# A minibinder on the helical face of a deaminase domain

The starting design was a 68-residue helical minibinder, laid against a CMP/dCMP-type deaminase domain-containing protein from the fungal group leotiomyceta. Every structure and binding outcome here was predicted computationally, and none was measured in an experiment.

Target sequence, possibly one domain of the protein: MSSLSLNESHLAFMKAALSEARKSPPRDTNFCVGAVIVNTSTNTIIATGYTLEMPGNTHAEESALKKLATQHNTTEEGLNNVPDLASQQHAIYTTMEPCSRRLSSNKSCTDRILGQTKWLKAVYYGVGEPETFVQENTGRGKLVAAGLHVQHVPGLEDEILATAKAGHKDK

Starting binder sequence: GLFDEDALRGIEDDAAFNRAFNEVLLRLARSPEGQEQMDRAIDILNERDDRRYPGAYEALRRAREARQ

A model of the two together, with the target as the first chain:
């Protein structure tokens, strides 16, 4: 059995995140986004999430983290104390770059990820905003400054954008 | 399809499931038609998690259904 190359692994996990994004109910007020959390020591998906999966206008990353916390009988904050997570390396794959602001609620997905740096070490995204763009999307800089590895996974941009904007019909 | 859904769903051992799932994931990722079957593979993973953690997902489903 041949080893999967690192780029092939990134693409496979991003395609899994895209599959999650396709489950998100389309609305004109949201992007349909999907995320998977991967144990990179074992190449296993340990949690999935998609936009609006949970009540409260949730983002994909939020849903994945909250489900993982429930699996370990802890709070989202308590994930930092789970020995199985702390002993291995993990990454999150998200179809769109985590935002640094929320329209409706408490923490941005960038801030949620920043709260998990004891075990979550990398963020892979399929589509990001142009750097000059949207001031709300300074999240990439915060993640890098906190020591996380942040990397674009190319090749799926058209499919990701079509899925993300499914509720944004021509007006 | 590109993989046997019932065979994958039937694997009870976690290590064996993870190995089989990774093989399926790779196969689907390499195939131009694989993205549509990726939905089915991910559903199998989530169904397995539902059986192991039944409370975690049920409230989510009810909230989604109530919004329909």
């Amino acid at each position: 059995m041949s080893s999967l190359s690192l780029n092939e692994s990134h693409l496979a996990f991003m395609k899994a995140a895209l599959s999650e994004a396709r489950k998100s109910p389309p609305r004109d007020t949201n992007f349909c986004v999907g995320a998977v959390i991967v144990n990179t020591s074992t190449n296993t998906i340990i949690a999935t999430g998609y936009t609006l999966e949970m009540p409260g206008n949730t983002h994909a990353e939020e849903s994945a983290l909250k489900k993982l916390a429930t699996q370990h009988n802890t709070t989202e904050e308590g994930l930092n104390n789970v020995p199985d997570l702390a002993s291995q390396q993990h990454a999150i794959y998200t179809t769109m770059e985590p935002c640094s602001r929320r329209l409706s609620s408490n923490k941005s997905c960038t801030d949620r990820i920043l709260g998990q740096t004891k075990w979550l070490k990398a963020v892979y995204y399929g589509v990001g905003e142009p750097e000059t763009f949207v001031q709300e999307n300074t999240g990439r800089g915060k993640l890098v400054a906190a020591g996380l590895h942040v990397q674009h996974v190319p090749g799926l941009e058209d499919e990701i954008l079509a899925t993300a904007k499914a509720g944004h019909k021509d007006k | 399809g590109l993989f046997d859904e019932d065979a994958l769903r039937g694997i009870e051992d976690d290590a064996a499931f993870n190995r089989a799932f990774n093989e399926v994931l790779l196969r689907l990722a390499r195939s131009p038609e694989g993205q549509e079957q990726m939905d089915r593979a991910i559903d199998i993973l989530n169904e397995r998690d539902d059986r192991r953690y039944p409370g975690a997902y049920e409230a989510l489903r009810r909230a989604r259904e109530a919004r329909q």

The binder's helices 2 and 3 followed the target helix running from Glu8 to Lys23 and also reached the strand residues Asn43, Thr44, Ile45 and Thr48. Its helix 4 lay against the target's Glu53–Pro55 loop and the helix carrying Lys67, Thr70 and Gln71. Each candidate was made by mutating the working design, the best binder up to that point, and was compared with it.

## Helix 2 near the target's Phe13

In candidate 1, the p.Asn22Phe mutation greatly boosted predicted affinity. The binder's Asn22, in helix 2, had donated a hydrogen bond to the backbone of target Asn43. Phenylalanine gave up that bond and packed against target Ser9, Phe13 and Asn43, bridging helix and strand. Covering this patch with an aromatic ring was probably worth more than the polar contact, although packing also shifted elsewhere. This became the working design.

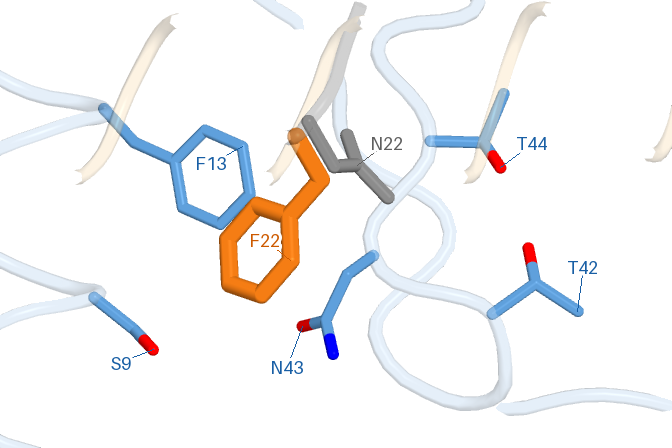
The p.Asn22Phe site with target Ser9, Phe13, Asn43 and Thr44, showing the old side chain in gray, the new one in orange and target residues in blue. In every panel, a dashed line is a polar contact in that particular model; only those that persist from model to model count as bonds in the text.

## Across the three-helix binding face

Once p.Ile42Met + p.Leu45His + p.Asp49Gln was made in candidate 2, the modelled interaction was about as strong as before. All three positions lay in helix 3. Met42 kept isoleucine's contacts with target Ala16 and Ser19 and extended to Glu20 and Ile45. His45 and Gln49 formed hydrogen bonds to the target backbone at Ile45 and Ile46, respectively, while the binder's Asn46 lost its bond to target Thr48. The added contacts brought no net benefit, and the mutations were not kept.

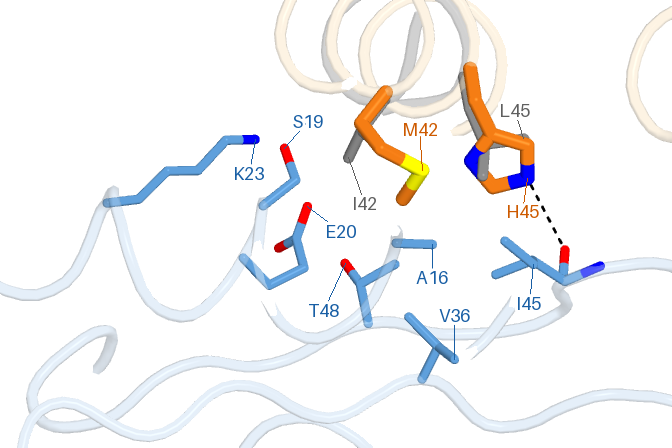
The p.Ile42Met and p.Leu45His sites among target Ala16, Ser19, Glu20, Ile45 and Thr48.

With p.Leu25Met + p.Arg61Trp + p.Arg64Tyr in candidate 3, predicted binding went down sharply, and no reliable complex emerged. In the working design, Leu25 rested on target Phe13 and Arg61 only grazed target Pro55. Arg64 bonded to the Pro55 backbone and paired with target Glu62, though it also lay near the like-charged Lys66. Replacing two helix 4 arginines with aromatics removed charge and added bulk, but their effect could not be separated from that of Met25.

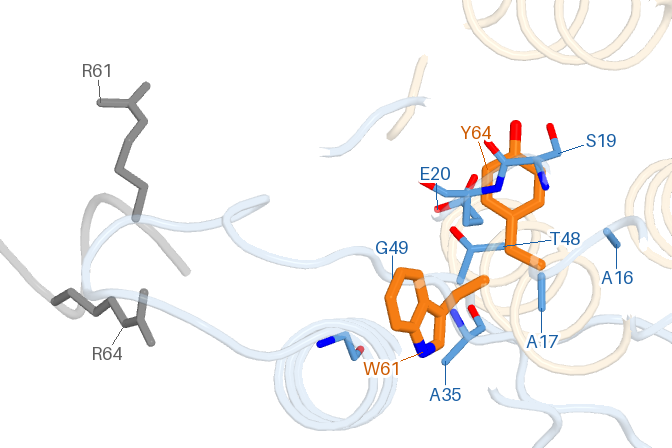
The p.Arg64Tyr and p.Arg61Trp mutations laid onto the earlier pose, with target residues including Ala16, Ser19, Glu20 and Thr48.

In candidate 4, p.Glu36His + p.Asp39Glu + p.Arg61Asn compromised predicted affinity. The binder's positions 36 and 61 went from marginal contact to no consistent contact. Asp39, in helix 3, had hydrogen-bonded to target Ser19 and formed a salt bridge with Arg22. The longer glutamate lost that bridge, lying against target Lys23 and keeping a backbone hydrogen bond with Ser19. Preserving charge did not preserve geometry, a plausible cause of the decline, though not an isolated one.

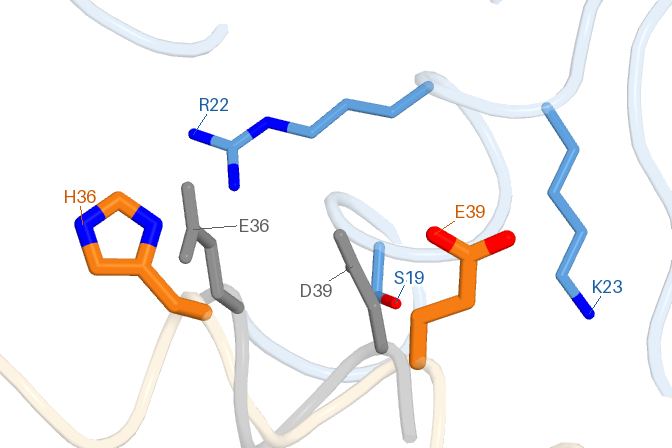
The p.Asp39Glu and p.Glu36His sites facing target Ser19, Arg22 and Lys23.

Once p.Asn18Asp was made in candidate 5, the computed interaction was undermined. Both side chains packed against target Thr44 from helix 2, so the contacts did not explain the loss. Aspartate is nearly the same shape as asparagine, which suggests that a negative charge was unwelcome here.

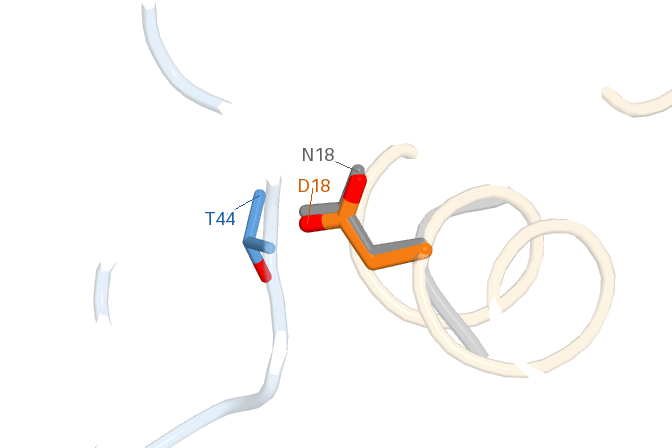
The p.Asn18Asp site next to target Thr44.

With p.Ser31Gln + p.Ile42Lys + p.Tyr53Leu in candidate 6, expected binding fell steeply, and the binder could not be placed with confidence. Two mutations lay in binder loops, where Ser31 had brushed target Lys15 and Tyr53 had rested on target Gln71. Ile42 had covered target Ala16 and Ser19. Putting a charged lysine over that small, partly nonpolar patch may have been costly, but the loop changes could also have contributed.

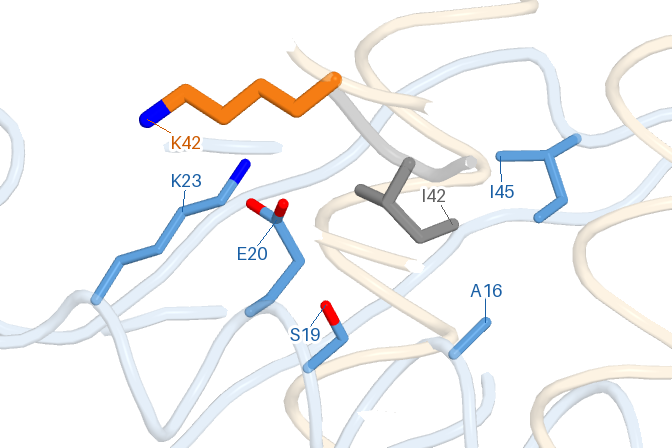
The p.Ile42Lys mutation laid onto the earlier pose, near target Ala16, Ser19, Glu20, Lys23 and Ile45.

In candidate 7, p.Asp39Phe + p.Ile42Val + p.Leu60Ile lowered predicted affinity. Phe39 could offer neither the hydrogen bond to target Ser19 nor the salt bridge to Arg22. Val42 kept contact with target Ala16 but exchanged Ser19 for Glu20, and Ile60 stayed on target Met54 while exchanging Lys66 for Glu53 and Lys67. The binder's Arg30 also lost its bridge to target Glu8. As in candidate 4, losing Asp39 accompanied a decline without being its proven cause.

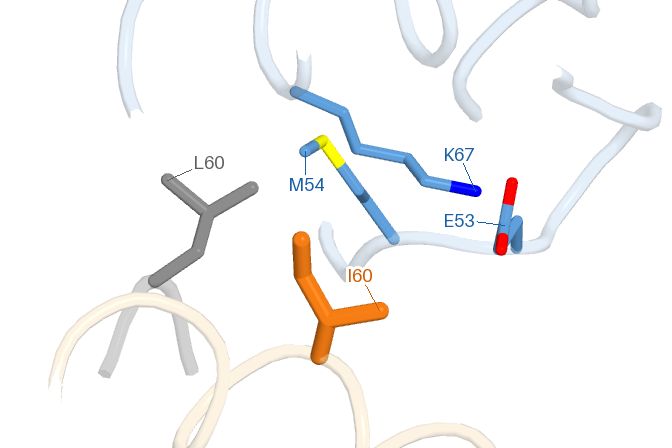
The p.Leu60Ile site with target Glu53, Met54 and Lys67, the old binder laid onto the new pose.

Once p.Leu25Trp + p.Leu26Tyr + p.Leu45Tyr was made in candidate 8, the predicted interaction was severely undermined, leaving no dependable binding arrangement. The three leucines had packed against target Phe13, Glu8 and Ile45, respectively. Large, rigid rings may have crowded sites that were already filled, so the gain from Phe22 was no general argument for aromatics.

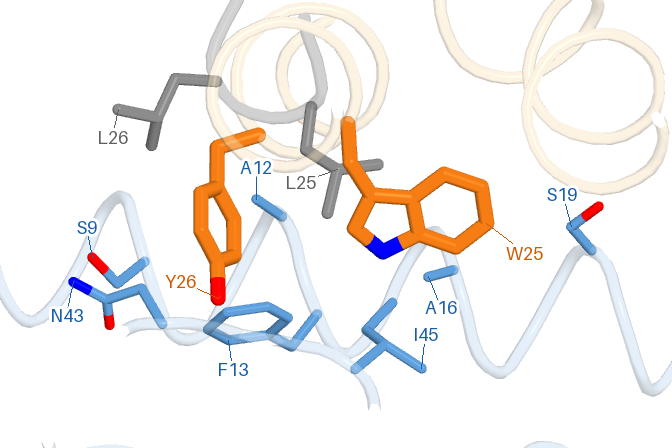
The p.Leu25Trp and p.Leu26Tyr mutations laid onto the earlier pose, near target Ser9, Ala12, Phe13 and Ile45.

## Helix 3 over the target's Ala16 and Ile45

With p.Leu45His alone in candidate 9, predicted binding stayed put. Histidine packed against target Ile45 as leucine had, and added a hydrogen bond to its backbone. A polar group must shed water to form such a bond, which may have cancelled the benefit. Leu45 was retained.

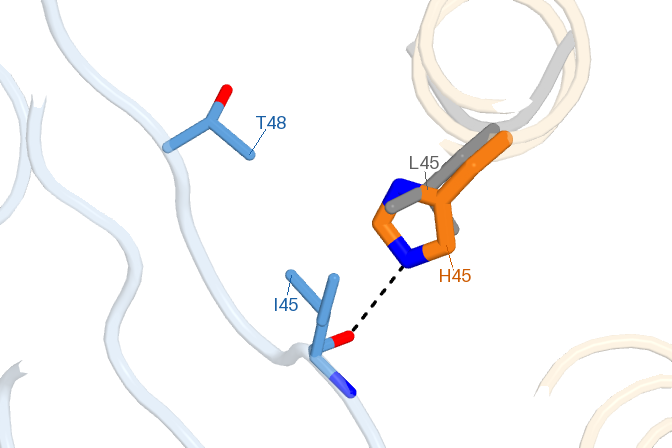
The p.Leu45His site beside target Ile45 and Thr48.

In candidate 10, the p.Ile42Met mutation spared predicted affinity without improving it. As in candidate 2, methionine added target Glu20 and Ile45 to the contacts with Ala16 and Ser19. Its longer reach may have been offset by the cost of ordering a flexible side chain. Ile42 was retained.

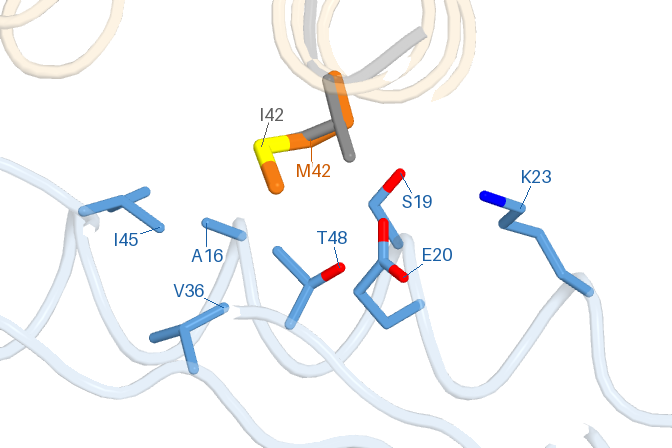
The p.Ile42Met site surrounded by target Ala16, Ser19, Glu20, Lys23 and Ile45.

## Helix 4 and the target's Met54 loop

Once p.Ala59Asp was made in candidate 11, the modelled interaction was preserved at about the working design's level. Alanine had scarcely reached target Thr70, and aspartate found no consistent partner, although the binder's Tyr57 regained contact with target Lys67. Position 59 appeared peripheral in this setting, and the mutation was not kept.

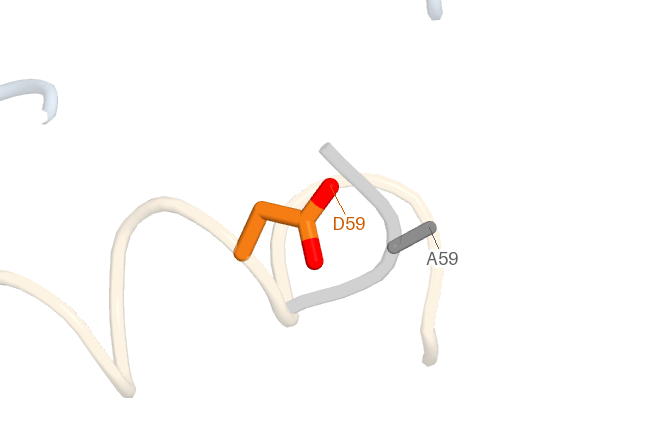
The p.Ala59Asp site, with the old binder laid onto the new pose and no target residue near enough to draw.

With p.Gly55Glu + p.Ala59Asp + p.Leu60Val in candidate 12, predicted binding went up. Glu55 only grazed target Thr70, where glycine had made no steady contact. Val60 packed against target Glu53 and Met54, whereas leucine had touched Met54 and Lys66. Asp59 now lay on target Met54 and Pro55, and the binder's Ala56 and Tyr57 both gained contact with target Lys67.

The smaller valine may have let helix 4 settle differently, and replacing glycine may have steadied the helix. Asp59 had done little alone, so the gain apparently needed at least one of its companions. All three were carried into the new working design.

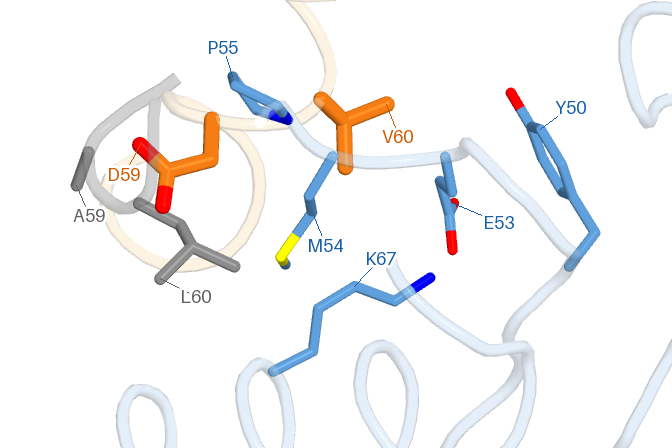
The p.Leu60Val and p.Ala59Asp sites with target Tyr50, Glu53, Met54, Pro55 and Lys67, the old binder laid onto the new pose.

## Helices 2 and 3 along the target's first helix

In candidate 13, the p.Leu25Ile mutation left predicted affinity about the same. Isoleucine kept the contact with target Phe13 and traded target Ile45 for Ala12. The site seemed to accept either branched aliphatic side chain of this size, and Leu25 stayed.

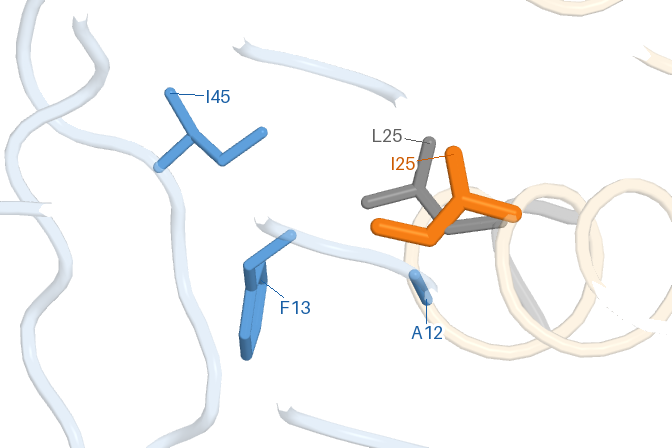
The p.Leu25Ile site with target Ala12, Phe13 and Ile45.

Once p.Asn18Glu + p.Met38Tyr + p.Val60Leu was made in candidate 14, the computed interaction was greatly weakened, and no trustworthy complex was found. The set put an acid at the position facing target Thr44 again, placed a rigid ring where methionine had fitted against target Lys15 and Ala16, and reversed the valine mutation beside target Glu53 and Met54. Any of these could have contributed.

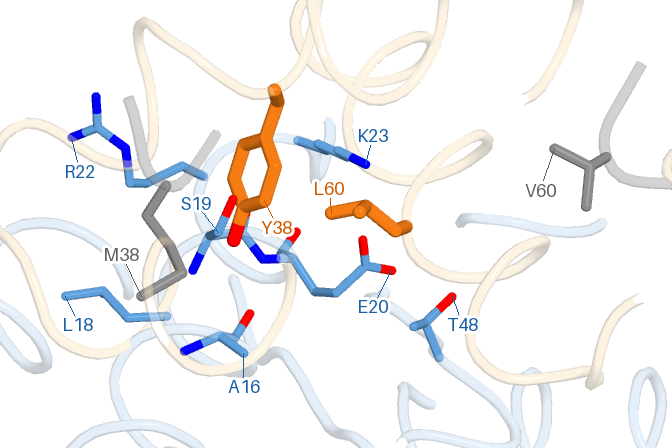
The p.Val60Leu and p.Met38Tyr mutations laid onto the earlier pose, with target residues including Ala16, Leu18, Ser19 and Arg22.

With p.Leu25Trp + p.Gln35Phe + p.Asn46Arg in candidate 15, expected binding dropped sharply, and the binder's placement became uncertain. Leu25 had packed against target Phe13 and Ile45. Gln35 had hydrogen-bonded to the backbone of target Lys15, and Asn46 to target Glu20 and Thr48. Phenylalanine could not supply such a bond, and arginine may have been too long to replace asparagine. Trp25 had also appeared in candidate 8, but it was never tested alone.

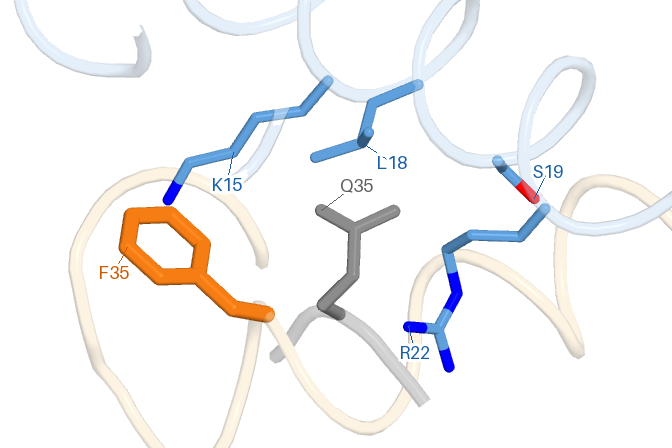
The p.Gln35Phe mutation laid onto the earlier pose, beside target Lys15, Leu18, Ser19 and Arg22.

In candidate 16, the p.Arg30Lys mutation had little effect on predicted affinity. Arginine had formed a salt bridge from helix 2 to target Glu8, which lysine hardly reached. That bridge therefore seemed to contribute little, as is common for exposed ion pairs. Arg30 remained in the working design.

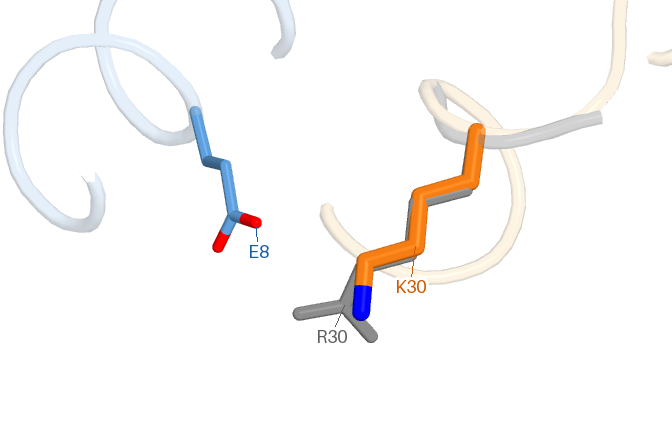
The p.Arg30Lys site next to target Glu8.

Once p.Gln35Arg was made in candidate 17, the predicted interaction was badly undermined, with no credible bound arrangement. Besides bonding to the backbone of target Lys15, glutamine had packed against target Leu18 and Arg22. Arginine probably brought too much length and a repelling charge between two basic target residues. Together with candidate 15, this suggested a need for a neutral hydrogen-bonding side chain.

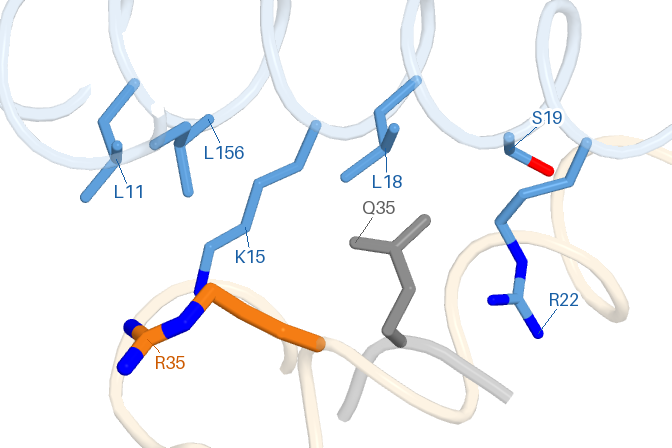
The p.Gln35Arg mutation laid onto the earlier pose, near target Leu11, Lys15, Leu18, Ser19 and Arg22.

## The whole interface

The best design overall was candidate 12, carrying p.Asn22Phe + p.Gly55Glu + p.Ala59Asp + p.Leu60Val. Its interface was modelled with confidence, and it was predicted to bind far better than the starting design.

Final binder sequence: GLFDEDALRGIEDDAAFNRAFFEVLLRLARSPEGQEQMDRAIDILNERDDRRYPEAYEDVRRAREARQ

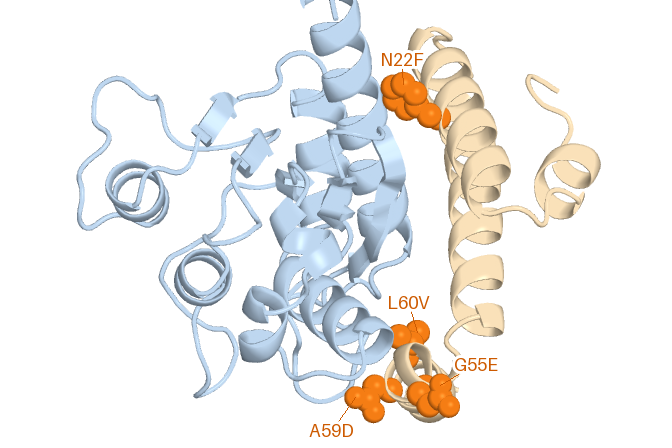
The final complex, with the target in pale blue, the binder in pale orange and the side chains that differ from the start as orange spheres.

The predictions favored an aromatic ring at binder position 22, against the target's Ser9, Phe13 and Asn43. Around it, they accepted moderate nonpolar side chains: leucine or isoleucine at 25, and isoleucine or methionine at 42 over target Ala16. On helix 4 they favored Glu55, Asp59 and Val60 as a set, with the latter two against the target's Met54 loop.

Among polar binder residues, they most clearly favored keeping Gln35 at the target's Lys15 backbone and a neutral Asn18 beside target Thr44. Asp39, paired with target Ser19 and Arg22, also looked worth keeping, while positions 30 and 45 tolerated lysine and histidine, respectively. The predictions argued against arginine at 35 and aspartate at 18 and, on the weaker evidence of combined mutations, against lysine at 42 and bulky aromatics at 25, 26, 35 or 38.